The binder covered the N-terminal strand of the target and the face of a helix lying beside it. The target was a predicted acetyltransferase from Bacillales, and the binder was a 69-residue miniprotein. All structures and binding outcomes here were computed, and none was measured.

Target: MTHQFAVLTQQQAEMIAFTWHYEGVYVFYDIEADEDDLVEFLDAEQRGESVFAITSDTDLIGFVSVARTEAETVDIGLGMRPDLTGNGGGRAFLSSILDFIEATYAPRRITLAVAAFNERAIRLYEACGFKQTGSFQQPTNGSVYDFIRMERQKSPQN

Starting binder: MEELELKIGDLDFISEDILKKVKKAASKIFGEDPENVEVYAMELDDSYLFKFITNDGRIYYIIIDKDDE

The two are predicted to dock like this:
């Protein structure tokens, strides 16, 4: 399997924002579902070079945002194209992201936040070495949602 | 594509099969006639990462699994 990473282009950001729509409760993750998220995602200056497109062959299959929050910690956000979710490809997708982060940022710690209702994603993160480290509430799209903070650390040295 | 330079590091582990895959992926991004593209390779546990830097400074990463399914 071959994945490519490059800084997200404006065309790709617009494609994701206006055409990626999830089903059921996962509509929560549509970029269009939250006006603040939409504005931020579409603003090339705010995005800078912190969001990477993930392609397979020539197909855009997902994205990852990366922010260094402490000296050796990066916080990530990610999204997979809706039609690819739930088909067993999530582990390979996440593994590819983790390889990319290791090679390019080499952090000791990777953190992320996930909506508490998204049990499938939480299980996937745990299977890939993330552990739950806390919870918090956040206003999103006019409501207050529960989030779980998760963290993955480098393997112990031998 | 033969103009691509690979930095020494993990070249000993790069098979012709892997090099063929990376050349194919690179040609889709840069076309058949890329100009002055620097290429760096890194070996990870289960994959290789190739970093491409174009002459205008854009950076592309290609990750190729060591195992074919």
């Amino acid at each position: 399997m071959t994945h490519q990473f490059a800084v997200l282009t404006q065309q790709q950001a617009e494609m994701i924002a206006f055409t990626w729509h999830y089903e059921g409760v996962y509509v929560f993750y549509d970029i269009e579902a939250d006006e603040d998220d939409l504005v931020e995602f579409l603003d090339a200056e705010q995005r800078g070079e912190s969001v990477f497109a993930i392609t397979s062959d020539t197909d855009l299959i997902g994205f990852v945002s990366v922010a260094r929050t402490e000296a050796e910690t990066v916080d990530i956000g990610l999204g997979m194209r809706p039609d690819l979710t739930g088909n067993g490809g999530g582990r390979a997708f996440l593994s590819s992201i983790l390889d990319f982060i290791e090679a390019t940022y080499a952090p000791r710690r990777i953190t992320l936040a996930v909506a508490a209702f998204n049990e499938r994603a939480i299980r996937l993160y745990e299977a890939c070495g993330f552990k739950q480290t806390g919870s918090f509430q956040q206003p999103t799209n006019g409501s207050v949602y529960d989030f779980i903070r998760m963290e993955r650390q480098k393997s112990p040295q031998n | 594509m033969e103009e691509l330079e690979l930095k020494i590091g993990d070249l000993d582990f790069i098979s012709e099969d892997i090099l063929k895959k990376v050349k194919k992926a690179a040609s889709k991004i840069f076309g058949e006639d890329p100009e002055n593209v620097e290429v760096y390779a890194m070996e990870l546990d289960d994959s290789y990462l190739f970093k491409f830097i174009t002459n205008d400074g854009r950076i592309y990463y290609i990750i190729i699994d060591k195992d074919d399914e």

In the starting model, the binder's third strand paired with the target's through backbone hydrogen bonds, binder Y61 to target F5 and binder I63 to target H3. Binder M42, L44, S47 and L49 met the target helix around D99, F100 and A103. Each round edited the running best, initially this design.

## Round 1: I59L/Y61L

The predicted effect of I59L/Y61L on binding was detrimental. Binder Y61 had rested on target F5, F100 and T104, while I59 only grazed the target. The variant could not be placed reliably, perhaps because leucine covered less of that patch than a ring did.

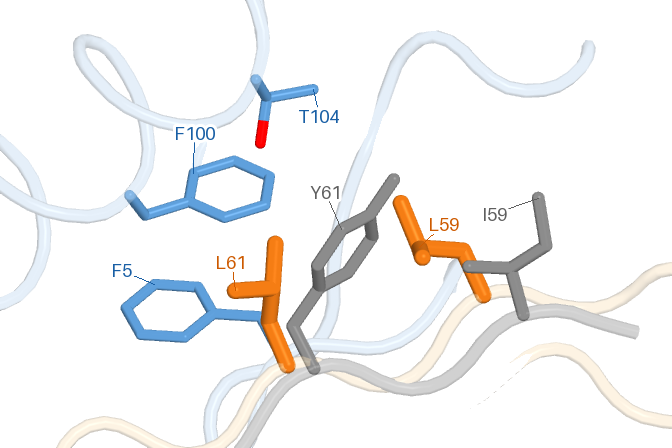
Y61L and I59L near target F5, F100 and T104, with old side chains gray, new ones orange and target residues blue. Only one of the repeated predictions is pictured each time, with dashes for its possible hydrogen bonds; the text goes by what most predictions agree on, which may be fewer bonds.

## Round 2: Y61F/I62R

Given Y61F/I62R, the model expected diminished binding. The edits removed the tyrosine's hydroxyl and put a charge where binder I62 had touched target Q4. No dependable complex emerged to show which mattered.

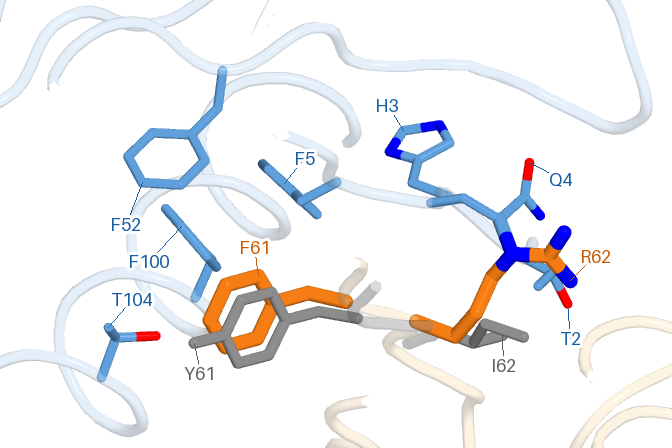
Y61F and I62R with target Q4, F5, F100 and T104.

## Round 3: S47A/L49H

The S47A/L49H substitutions reduced predicted affinity. On the binder's second strand, S47 had hydrogen-bonded to target D99, and L49 had leaned on target F100 and A103. The new pose was uncertain, but alanine lacks the hydroxyl for that bond, and histidine is more polar than leucine.

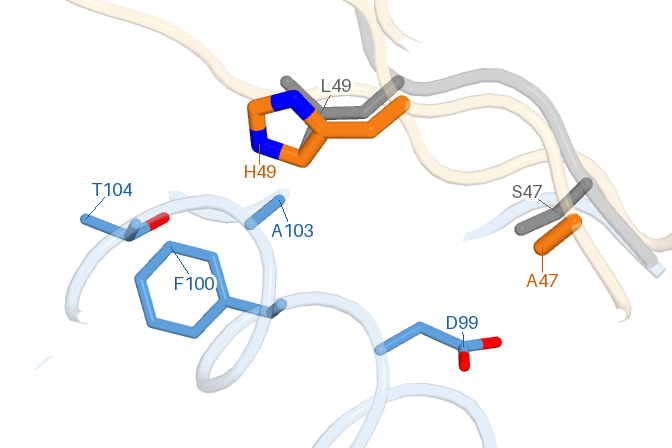
L49H and S47A with target D99, F100, A103 and T104.

## Round 4: L44K/Y60A

The sequence containing L44K/Y60A bound more loosely in the model. Binder loop residue L44 had lain against target D99 and A103, and Y60 against target A6. Both edits plausibly gave up nonpolar packing, although the placement was too doubtful to confirm it.

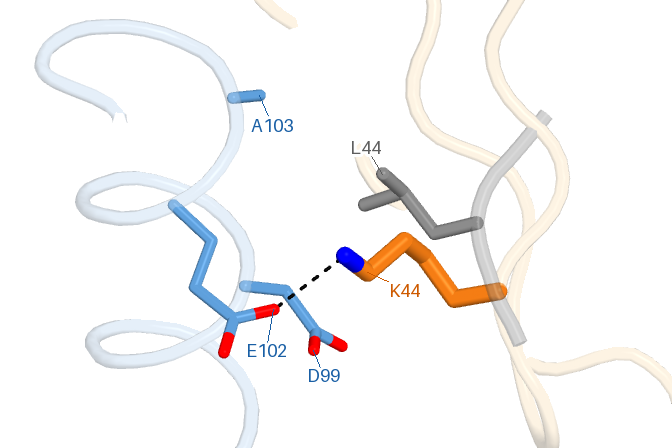
L44K with target D99, E102 and A103.

## Round 5: I59G/Y60K

I59G/Y60K likely made a looser binder than the running best, and no trustworthy pose was found. The ring over target A6 was again removed, and glycine may have made the third strand too flexible. The starting design still stood.

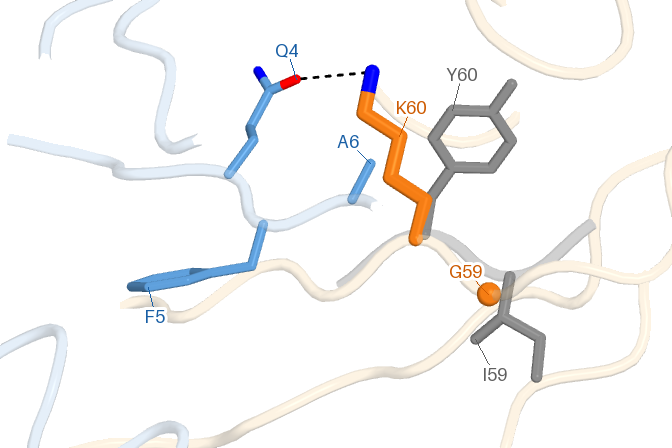
Y60K and I59G with target Q4, F5 and A6.

## Round 6: I29M/I63V

With I29M/I63V introduced, predicted binding improved greatly, and this became the running best. In the binder's first helix, M29 settled against target Q4, which isoleucine had only brushed, while binder I62 lost its packing there. V63 kept the backbone bond to target H3 and the contacts with F5 and F100, but no longer pressed on D99. Binder D65 gained a hydrogen bond to the backbone of target M1. The smaller valine may have let the strands sit closer, though neither edit was tested alone.

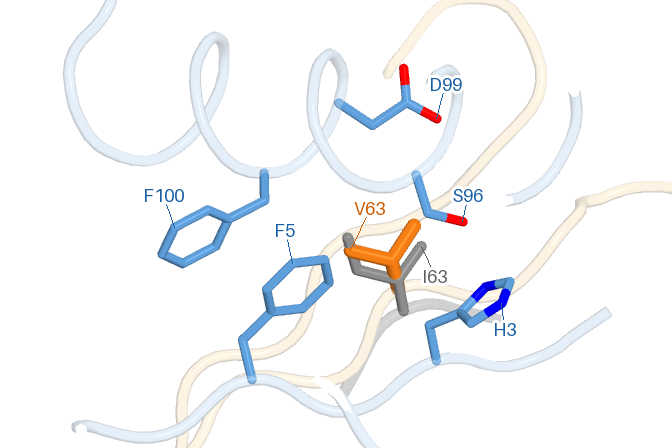
I63V with target H3, F5, D99 and F100.

## Round 7: A25G/V63M

The modelled effect of A25G/V63M was detrimental. G25, in the first helix, lost alanine's light touch on target T2 and Q4. M63 reached target D99, while binder L44 and S47 lost their contacts with it and L49 left target F100. The longer side chain may have crowded its neighbours off the helix.

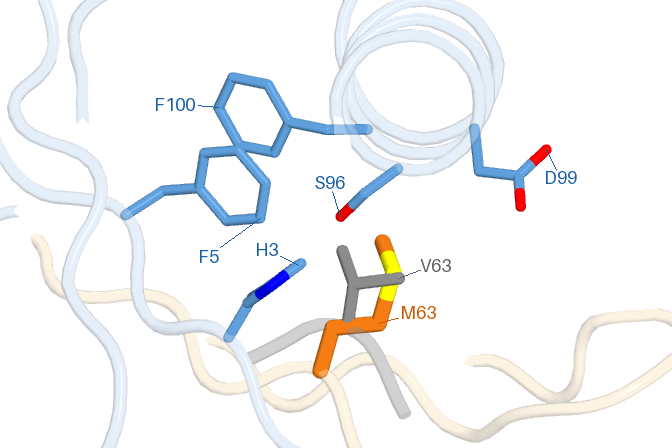
V63M with target H3, F5, D99 and F100.

## Round 8: L44N/D65Y

Given L44N/D65Y, the model expected sharply diminished binding. N44 hydrogen-bonded to the backbone of target D99 but let go of A103. Y65 formed hydrogen bonds to target D99 and the S96 backbone, yet lost both that aspartate had made to target M1. The new bonds apparently did not make up for the lost strand pairing and packing.

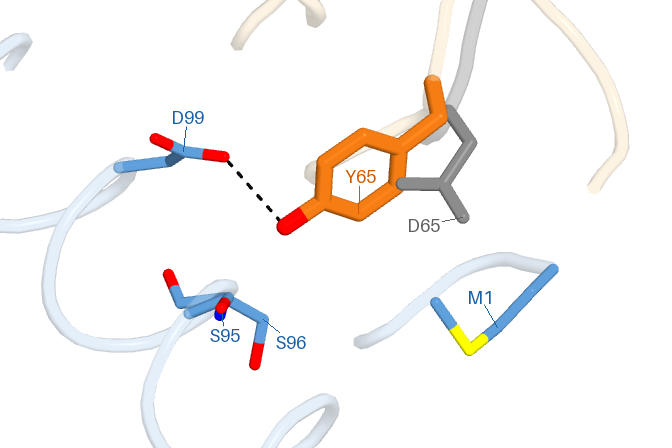
D65Y with target M1, S96 and D99.

## Round 9: I59L/I62L

The I59L/I62L substitutions greatly reduced predicted affinity. L59 grazed target A6 as before, and L62 made firmer contact with target Q4, so the contacts did not explain the loss. One possibility was that β-branched isoleucine supported the strand better than leucine.

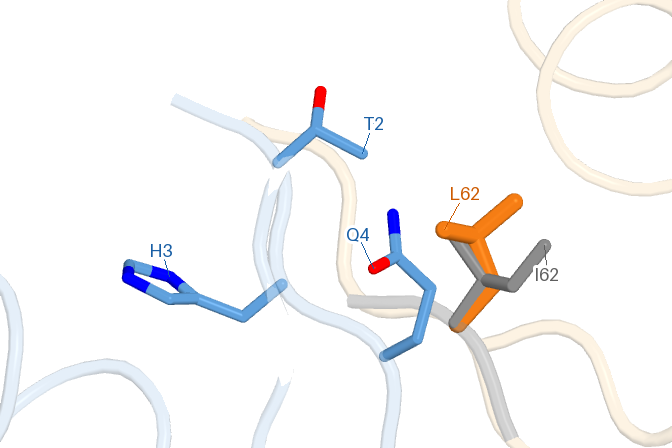
I62L with target T2, H3 and Q4.

## Round 10: I59K/D68K

The sequence containing I59K/D68K bound with about the same computed tightness and was not kept. K59 still only skimmed target A6. In the binder's tail, K68 gave up a hydrogen bond to the target M1 backbone, suggesting that this peripheral bond contributed little.

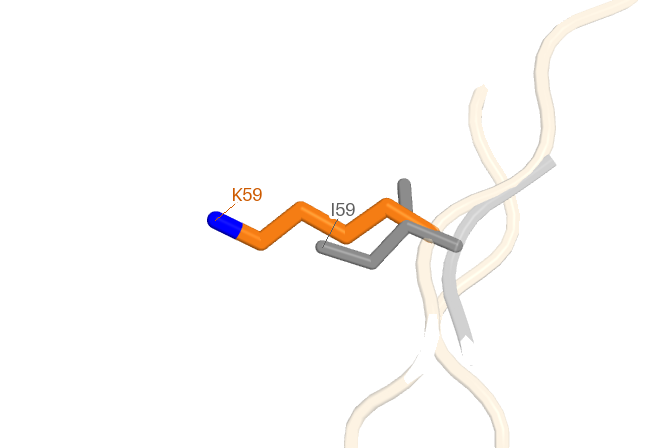
I59K, with no target residue near enough to be drawn.

## Round 11: M29Q/V37I

M29Q/V37I likely made a much looser binder, and the model settled on no convincing arrangement. Binder M29 had lain against target Q4, whereas loop residue V37 had no consistent target contact. Polar glutamine may have packed poorly, or the larger isoleucine may have disturbed the binder's fold.

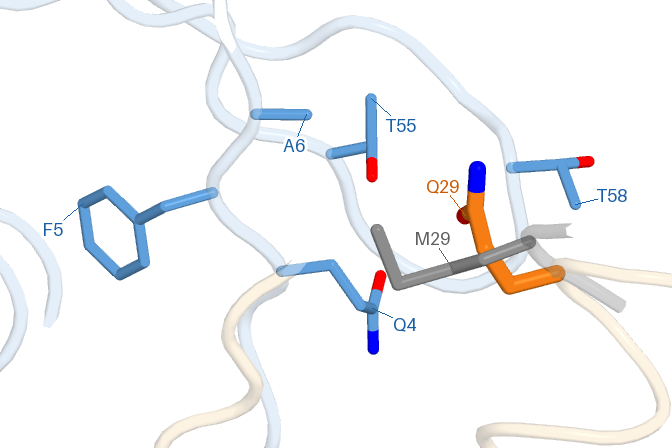
M29Q with target Q4, F5, A6 and T58.

## Round 12: E5K/M42K

With E5K/M42K introduced, predicted binding improved, and both edits were carried forward. Binder position 5 stayed clear of the target, and K42, on the first strand, touched target A103 as methionine had. These contacts offered no explanation. Both proteins were acidic, so the added positive charge may have eased repulsion.

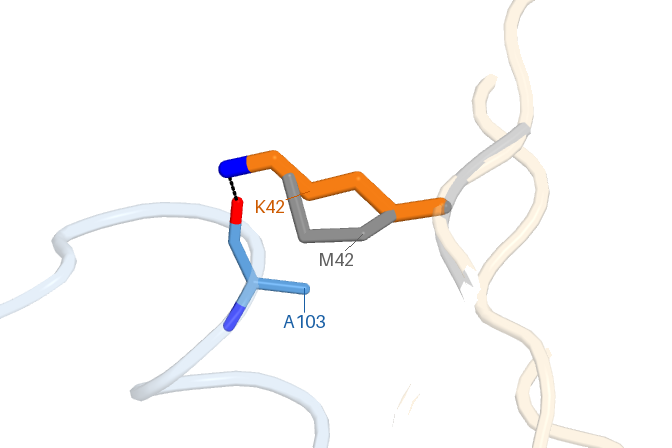
M42K with target A103.

## Round 13: Y61W/I64V

The predicted effect of Y61W/I64V was roughly neutral, and the running best stayed. W61 kept the backbone bond and packing with target F5, still met F100, and traded T104 for A6 and F52. V64 slackened the contact with target T2. Binder I62 regained target Q4, while D65 lost one hydrogen bond to target M1. Gains and losses may have cancelled.

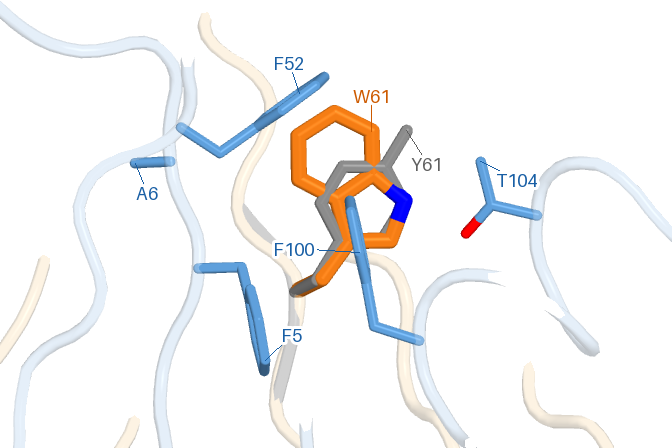
Y61W with target F5, A6, F52, F100 and T104.

## Round 14: L44F/Y61F

Given L44F/Y61F, the model expected diminished binding. F44 shifted from target A103 to E102, placing a nonpolar ring against two acidic residues. F61 lost target T104, and binder V63 moved from target F100 to S96. Looser coverage of the helix's hydrophobic face was a possible cause.

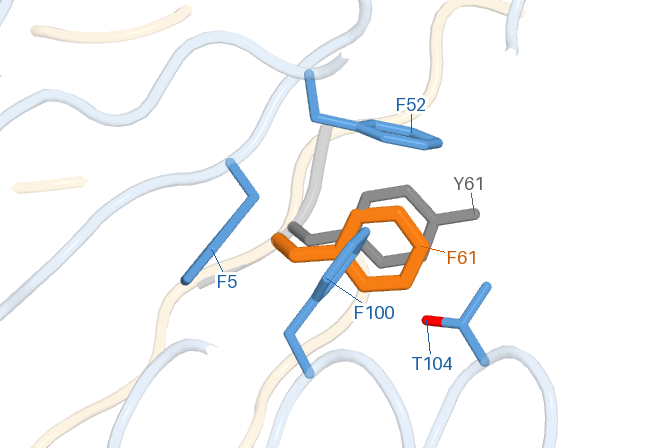
Y61F with target F5, F52, F100 and T104.

## Round 15: I59Y/D68W

The I59Y/D68W substitutions greatly reduced predicted affinity. The old residues had made only glancing contact with target A6 and M1, and the variant had no reliable placement. Since lysines had been tolerated at both positions, aromatic bulk at one or both ends of the strand may have been the problem.

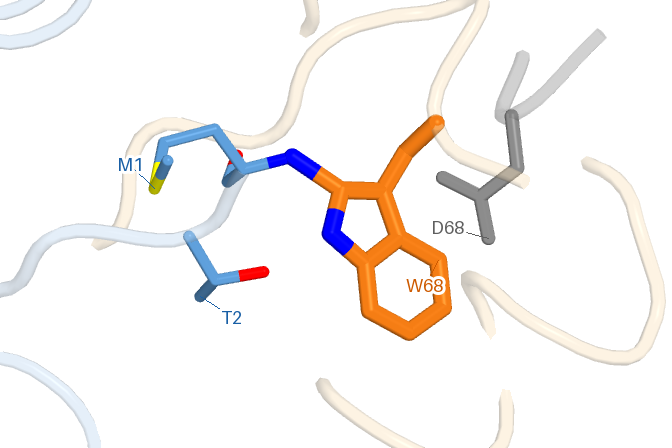
D68W with target M1 and T2.

## Round 16: L44W/I64L

The sequence containing L44W/I64L bound far more loosely in the model, with no credible pose. Tryptophan may have been too large for leucine's place against target D99 and A103, or L64 may have upset the strand where isoleucine had met target T2.

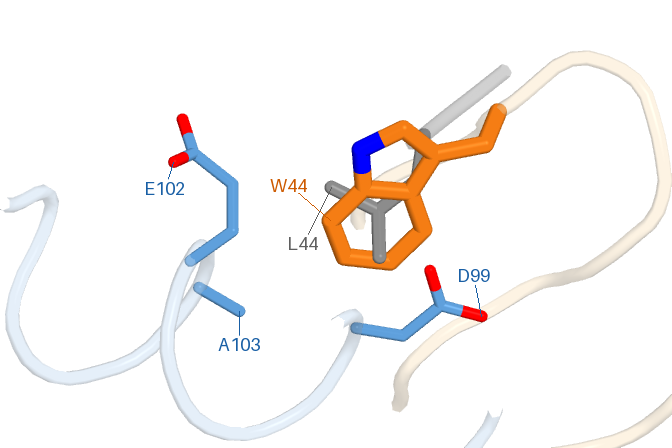
L44W with target D99, E102 and A103.

## Round 17: Y61R/V63T

Y61R/V63T likely made a much looser binder. Both original side chains had covered target F5 and F100. The new pose was uncertain, but a charge and a hydroxyl would be costly to bury against those rings.

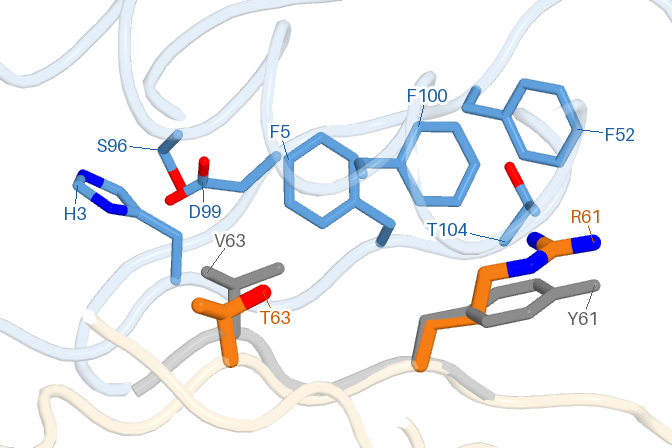
Y61R and V63T, laid onto the earlier design's pose, with target H3, F5, F100 and T104.

## Round 18: A25I/L49F

With A25I/L49F introduced, predicted binding improved, and both edits were kept. I25 packed against target T2 and Q4, which alanine had hardly reached. F49 retained target A103 but lost F100 and T104, and binder K42 and L44 came away from A103. The contacts pointed to better filling at position 25, though the edits were not separated.

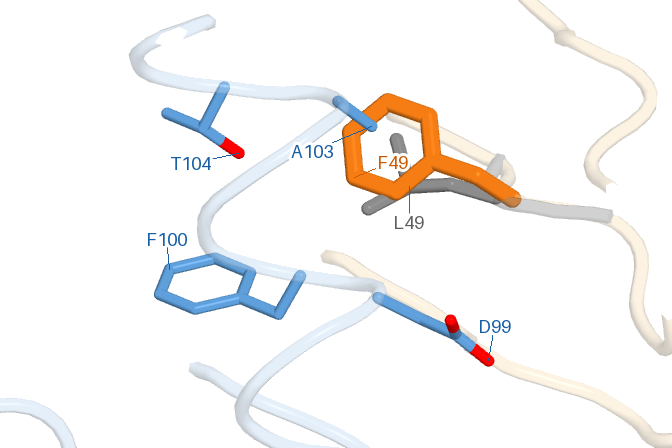
L49F with target D99, F100, A103 and T104.

## What the predictions favored

The design from round 18 was the overall best. It carried E5K/A25I/I29M/M42K/L49F/I63V, had a confidently modelled interface, and was predicted to bind far better than the start.

Final binder: MEELKLKIGDLDFISEDILKKVKKIASKMFGEDPENVEVYAKELDDSYFFKFITNDGRIYYIVIDKDDE

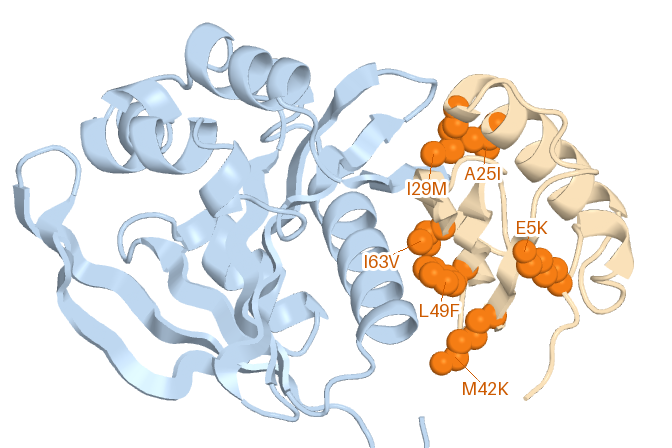
The final complex, with the target pale blue, the binder pale orange and side chains that differ from the start as orange spheres.

Because edits came in pairs, preferences at single positions remained inferences. The predictions favored a binder strand paired through positions 61, 63 and 65 with target F5, H3 and M1. Over target F5 and F100, they favored tyrosine at 61, with tryptophan apparently tolerated, and a compact nonpolar valine at 63.

Around that core, they favored hydrophobic I25, M29 and I64 against target T2 and Q4, and Y60 over target A6. At the target helix, the best design used L44 and the S47 hydroxyl at D99, and nonpolar F49 at A103. Lysines at binder positions 5 and 42 were favored as a pair.

The predictions argued against polar side chains over the target's two phenylalanines, replacing binder L44 or the isoleucines at 62 and 64 with the residues that lost there, adding aromatic bulk at the strand's ends, and trading backbone pairing for side-chain hydrogen bonds.